Q: What surface of the target does the binder cover? The target is a TlpA family protein disulfide reductase from Bacillales, possibly a single domain of it.

Target: MTACGSNTNDKTSKYGFEKTDIQGETIGLSEEKPTLIYFMAAWCPTCVGGEKVFAELHKQYGDKVQLITVDIDPSVDTKEQLKKFQQKYGGNWPHVIDENQEMAKKFQVKQLEEVSLINLKGEQVFRGVNPSLEELQEALANEGVTR

Starting binder, a 73-residue miniprotein: DNDEDDLYYARFARNENGEIYMVAIYDKDGDLLGYYEIEKGKPLTEKEAEEIAKKYFKKVGVKKYPFRYFRLN

The predicted pose of the binder on its target:
Amino acid sequence: MTACGSNTNDKTSKYGFEKTDIQGETIGLSEEKPTLIYFMAAWCPTCVGGEKVFAELHKQYGDKVQLITVDIDPSVDTKEQLKKFQQKYGGNWPHVIDENQEMAKKFQVKQLEEVSLINLKGEQVFRGVNPSLEELQEALANEGVTR
Amino acid sequence: DNDEDDLYYARFARNENGEIYMVAIYDKDGDLLGYYEIEKGKPLTEKEAEEIAKKYFKKVGVKKYPFRYFRLN
Repeated sequence: MTACGSNTNDKTSKYGFEKTDIQGETIGLSEEKPTLIYFMAAWCPTCVGGEKVFAELHKQYGDKVQLITVDIDPSVDTKEQLKKFQQKYGGNWPHVIDENQEMAKKFQVKQLEEVSLINLKGEQVFRGVNPSLEELQEALANEGVTR
Repeated sequence: DNDEDDLYYARFARNENGEIYMVAIYDKDGDLLGYYEIEKGKPLTEKEAEEIAKKYFKKVGVKKYPFRYFRLN
């Protein structure tokens, strides 16, 4: 029996990545739980809604899902501005400045407010623009994750 | 009235089709003054979005502004 497969967080895998968040912690896809990624900009007023949806998911799901907020406009937003956004609207999960827009390119992000769900196999099983709490709850349930 | 201290700026958000769907308005310090979401299904040119922003600015008392744009590569 051989467990020879690519690490789903390998940088050469389709959605694998390694980034340092604004707190200095190294983050990437989880080997233990699915990852929800929110692509936004701290300057973007309509992005507040999606951050608040993530805050509610954090409350409901706790450690059953990894949440990541990614600021894809580093030309405008600083680490300090994203920290302020997190403190005001979000919660205690990783927030990342997407230097050089590497994640936006890898995830083929087309606009602000996109959310992607990556399962343990490294597959994108959900993608939406400004999805509702209910849509994200359903996407997680389809992956066997319940609150 | 020829002072540049009253400058404000706007940012436009674009969807995957390049259509502007939101205009955000900032003072010179970068603080958000307000924003306006453009109705779905109404693709706008930059000039049309500028006219909407001007109406919003007049409504909230802002007299002058430069425009700046957000773009994904």

A: It is a patch made mostly of loops, taking in target W43 to T46, I72 to T78, and much of the stretch from Q101 to E113. All the structures and outcomes here are computed, not measured, with each design judged at its modelled interface.

Q: I can only afford mutants predicted to improve binding. Does the binder swap L32F qualify?

A: It doesn't; predicted binding goes down. Neither the starting design nor this loop mutant docks convincingly, so contacts can't explain the loss. The start remains the running best.

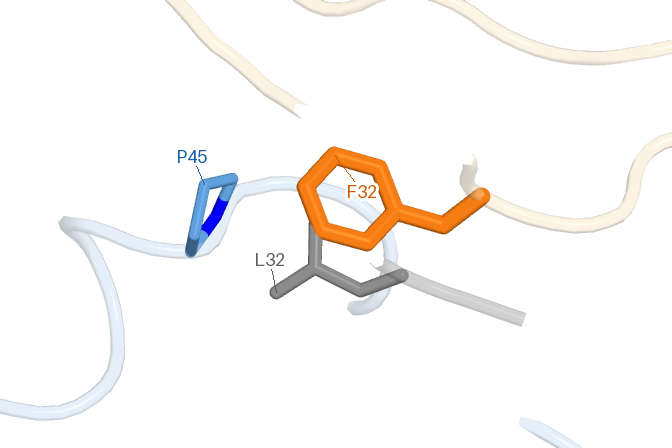
Binder L32F near target P45, with the old side chain in gray, the new one in orange and the target in blue. Throughout, dashed lines are the polar contacts of just the one model drawn; the text goes by what most predictions agree on, which may be fewer bonds.

Q: How does Y35L alter the modelled interaction?

A: It diminishes it. The third strand trades an aromatic ring for a smaller, branched side chain, but the placement is still too uncertain to say why that matters. Y35 stays.

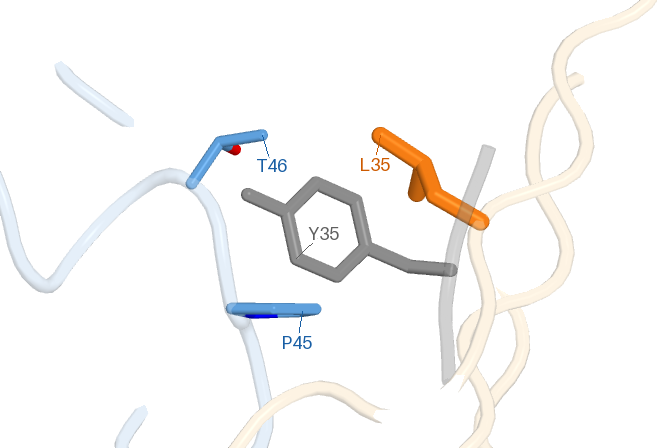
Binder Y35L with target P45 and T46.

Q: Does Y26F compromise predicted binding?

A: No, it's an improvement, and it carries forward. The binder now takes up a credible position, with F26 on its second strand lying against target W43. Removing the hydroxyl leaves a wholly nonpolar ring, which plausibly suits the tryptophan better.

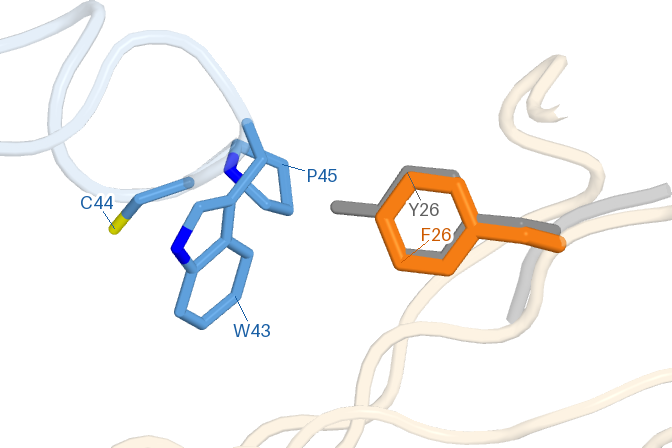
Binder Y26F with target W43, C44 and P45.

Q: With N2K and R71S together, is predicted binding stronger or weaker?

A: Stronger, and both swaps are kept. Neither loop position touches the target consistently before or after, so the gain is unexplained and can't be assigned to either one.

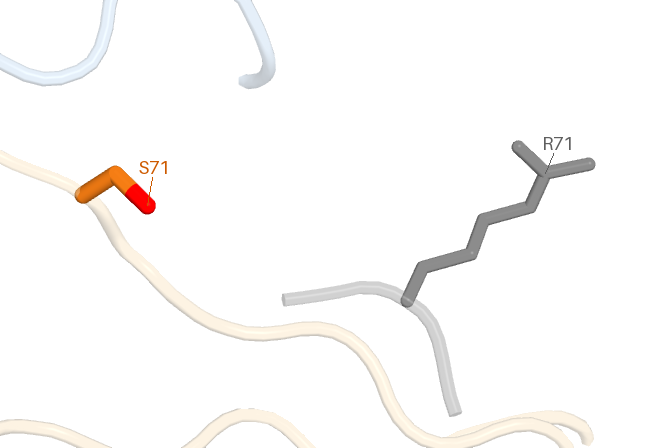
Binder R71S, with the old binder laid onto the new pose and no target residue near enough to draw.

Q: Does A24L reduce predicted binding?

A: Yes, sharply, so A24 stays. Its methyl group on the second strand rests against target P45, whereas the leucine mutant has no reliable placement. There is probably too little room for a larger side chain.

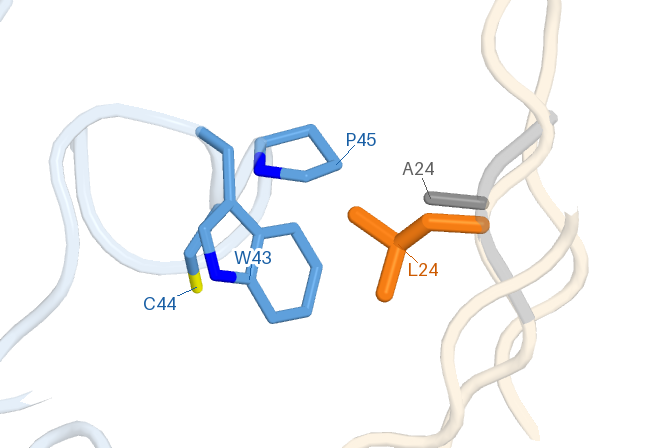
Binder A24L laid onto the earlier design's pose, with target W43, C44 and P45.

Q: Does P43Y qualify as a predicted improvement?

A: It qualifies, and becomes the running best. The binder's loop proline has no lasting contact, and the tyrosine only grazes target Q111, but other contacts rearrange. Binder E16 exchanges a backbone hydrogen bond to Q111 for a salt bridge with target K110. Binder Y21 settles against Q111 and moves its hydrogen bond from target E113 to the backbone of L112. The benefit may therefore be indirect.

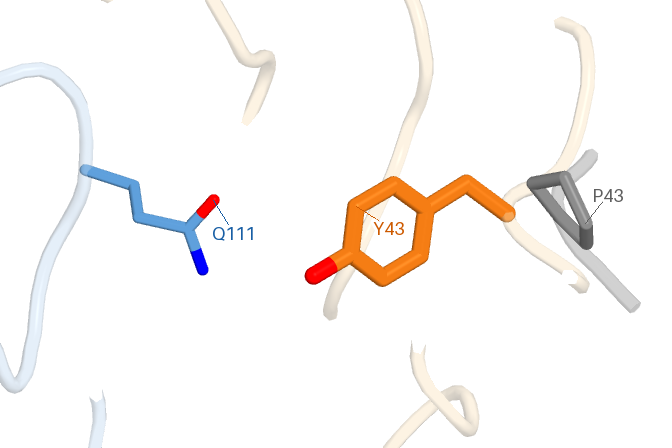
Binder P43Y with target Q111.

Q: What does D1S do to the modelled interaction?

A: It leaves it essentially unaltered. Neither residue at the binder's N-terminus holds on to the target. Binder M22 picks up a contact with target T46, without evident benefit, and D1 stays.

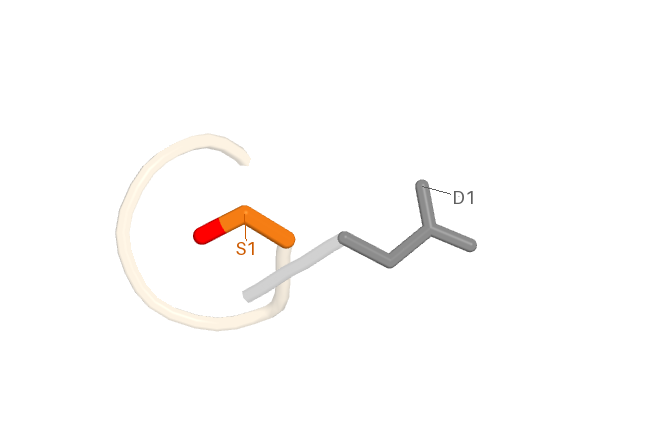
Binder D1S, with no target residue near enough to draw.

Q: Does A24P compromise predicted binding relative to the running best?

A: Yes, severely, and it is dropped. Alanine's snug contact with target P45 gives way to an uncertain docking. Proline adds bulk and removes a backbone NH that a strand uses for pairing, so it may disturb both the fit and the sheet.

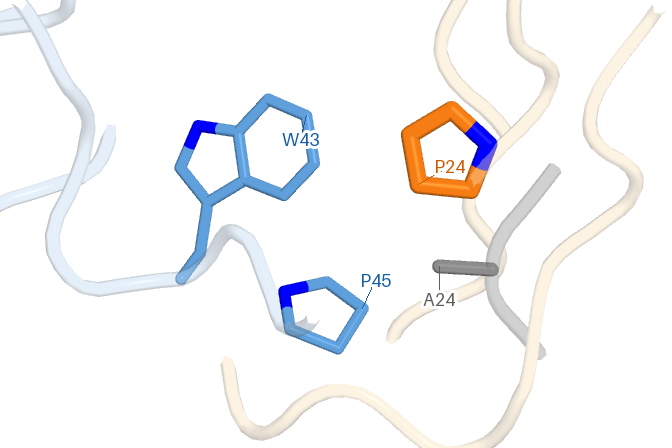
Binder A24P with target W43 and P45.

Q: Is A13M predicted to bind more strongly or more weakly?

A: Much more weakly, so A13 stays. On the first strand, the alanine just brushes target L112, and with methionine the binder finds no dependable position. That light contact apparently doesn't mean there is space to fill.

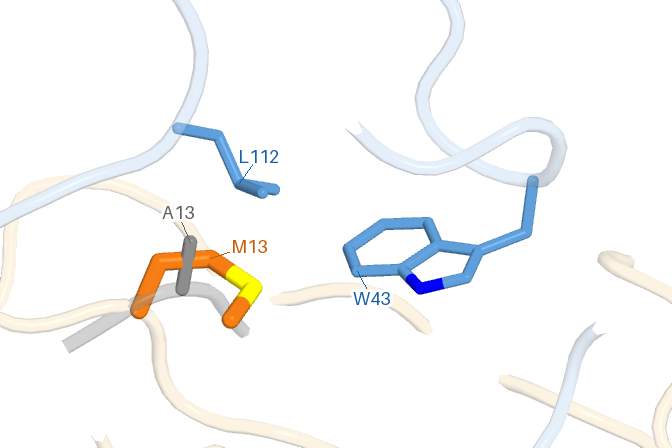
Binder A13M with target W43 and L112.

Q: Does E16R reduce predicted binding?

A: No, it increases it, and the swap is kept. The loop glutamate lies against target K110 and forms a salt bridge with it. Arginine gives up that bridge but keeps the packing, hydrogen-bonds to the backbone of target V109, and pairs backbone to backbone with K110. Its long side chain can donate to backbone carbonyls, which glutamate cannot.

Elsewhere, binder K40 bonds to the backbone of target V129, the backbones of binder S71 and N73 bond to target Q101, and binder L72 leaves target I72.

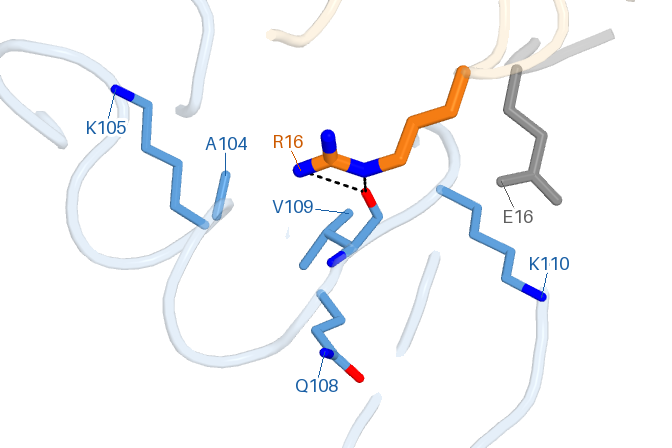
Binder E16R with target A104, K105, Q108, V109 and K110.

Q: Does E37K earn a place in my budget?

A: It does; predicted binding goes up, and it carries forward. Both side chains on the third strand rest against target T46, but glutamate puts a negative charge beside target E113, while lysine forms a salt bridge with it. Turning repulsion into attraction seems to outweigh the contacts lost between binder Y21, K40 and L72 and target L112, V129 and V109, respectively.

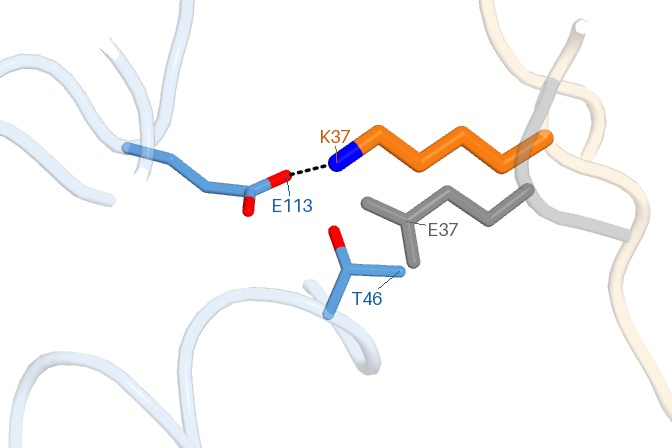
Binder E37K with target T46 and E113.

Q: How does R11I change the modelled interaction?

A: Hardly at all, so R11 stays. Either residue on the first strand leans on target W43 and V76, suggesting that nonpolar contact matters more here than charge. Binder A24 also shifts from target P45 to W43, and binder L72 regains target V109.

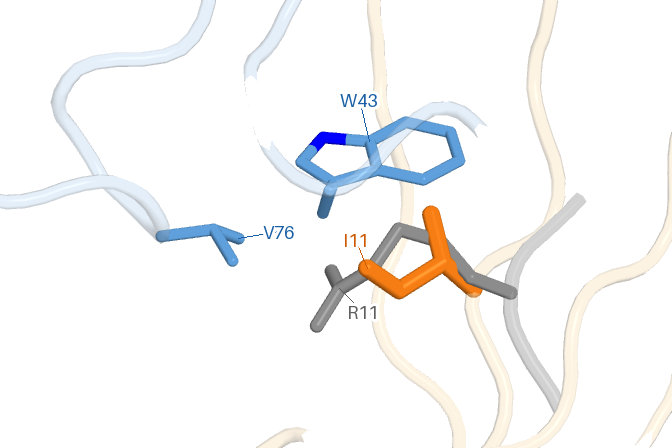
Binder R11I with target W43 and V76.

Q: Do Y21R and Y35F together compromise predicted binding?

A: Yes, badly, and neither is kept. Binder Y21, on the second strand, lies against target Q111 and bonds to the backbone of L112. Arginine loses that bond but keeps the packing, adding a hydrogen bond to Q111 and a salt bridge with target E113. F35 covers target P45 and T46 just as Y35 does, and binder Y43 gains a bond to Q111.

The lost backbone bond may matter, but the swaps can't be separated, and the contacts don't explain so large a fall.

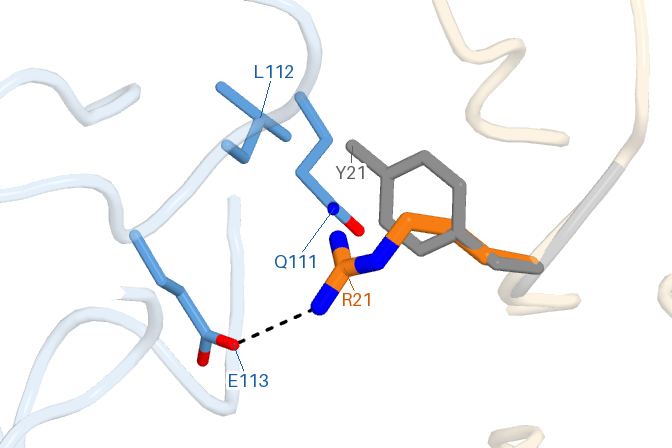
Binder Y21R with target Q111, L112 and E113.

Q: And R16E: stronger or weaker in the prediction?

A: Far weaker, so R16 stays. In the running best, the arginine bonds to the backbones of target A104 and V109. Glutamate loses both bonds and, although it keeps the packing and backbone pairing with K110, doesn't recover its earlier salt bridge. This supports the idea that the site favors a hydrogen-bond donor.

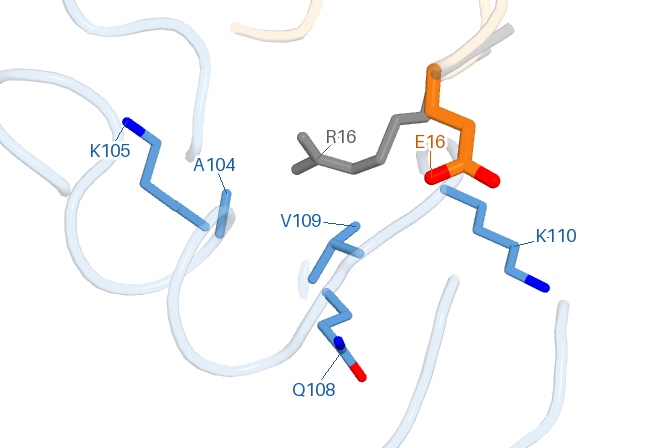
Binder R16E with target A104, K105, Q108, V109 and K110.

Q: Does K37Y reduce predicted binding?

A: No, it holds about level, and K37 stays. Tyrosine keeps the contact with target T46 and replaces the salt bridge with hydrogen bonds to target Q111 and E113. A positive charge therefore seems optional, provided the side chain can partner E113.

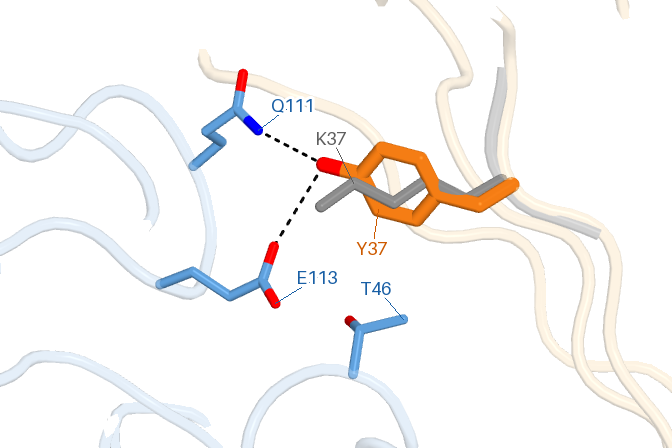
Binder K37Y with target T46, Q111 and E113.

Q: Does N15Y qualify on predicted binding?

A: It doesn't; it falls a long way, and N15 stays. The loop asparagine only skims target K110 and Q111. Tyrosine presses against Q111 and hydrogen-bonds to it, and binder L72 reaches target V109. However, neighboring R16 loses its bond to the backbone of target A104 and its backbone pairing with K110. The ring may be displacing a more valuable anchor.

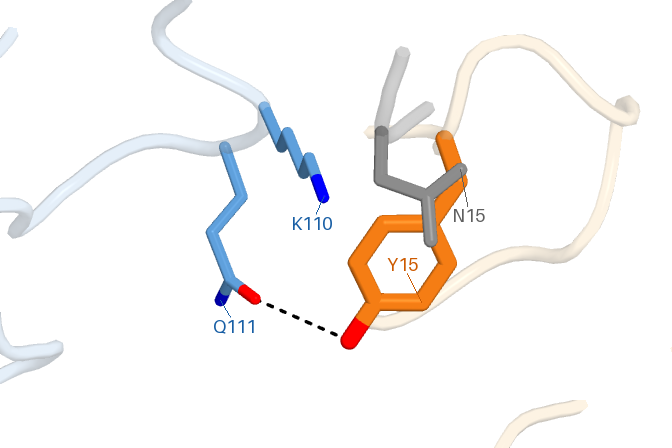
Binder N15Y with target K110 and Q111.

Q: How does D1S alter the modelled interaction of the current running best?

A: It enhances it, and is kept. D1 has no stable contact, but S1 hydrogen-bonds to the backbone of target V76. Binder K2 also pairs its backbone with V76 and settles against target T78. A small, neutral residue may let the tail lie along this loop. The same swap is neutral before E16R and E37K are present, so its value seems to depend on context.

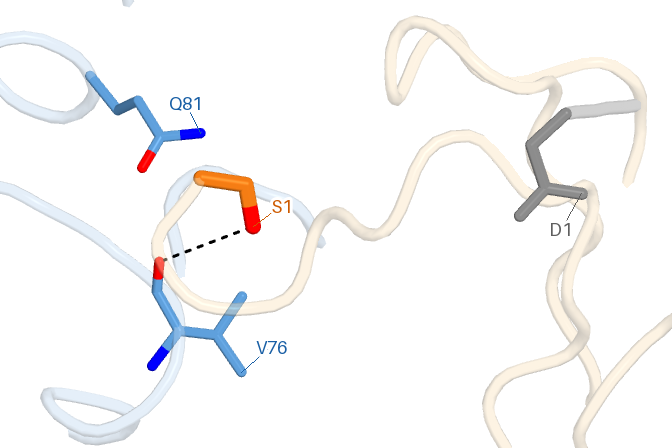
Binder D1S, with the old binder laid onto the new pose, beside target V76 and Q81.

Q: Which design is best overall?

A: That last mutant, which carries D1S, N2K, E16R, Y26F, E37K, P43Y and R71S. It is predicted to bind far better than the start, with a confidently modelled interface.

Final binder: SKDEDDLYYARFARNRNGEIYMVAIFDKDGDLLGYYKIEKGKYLTEKEAEEIAKKYFKKVGVKKYPFRYFSLN

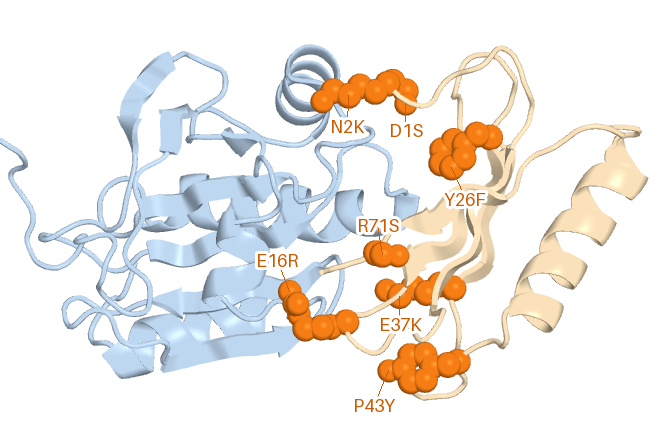
The final complex, with the target in pale blue, the binder in pale orange and side chains that differ from the start as orange spheres.

Q: What does this target want from a binder?

A: The predictions favor a close, largely nonpolar fit over target W43, P45 and T46. Binder M22, F26, L32, Y35 and F70 supply it, with phenylalanine preferred to tyrosine at 26 and alanine favored at 24 and nearby 13. Arginine or isoleucine can cover target W43 and V76 from position 11.

Around that core, they favor polar anchors. Binder R16 reaches the backbones of target A104 and V109, Y21 reaches that of L112, and lysine or tyrosine at 37 partners E113. Binder S1 and K2 hold the loop around target V76, and the backbones of S71 and N73 meet target Q101. Tyrosine at binder 43 helps, perhaps indirectly.

They disfavor leucine or proline at 24, methionine at 13, tyrosine at 15, glutamate at 16 or 37, and Y21R combined with Y35F. Extra contacts are a poor guide by themselves, especially when they come at the cost of hydrogen bonds to the target's backbone.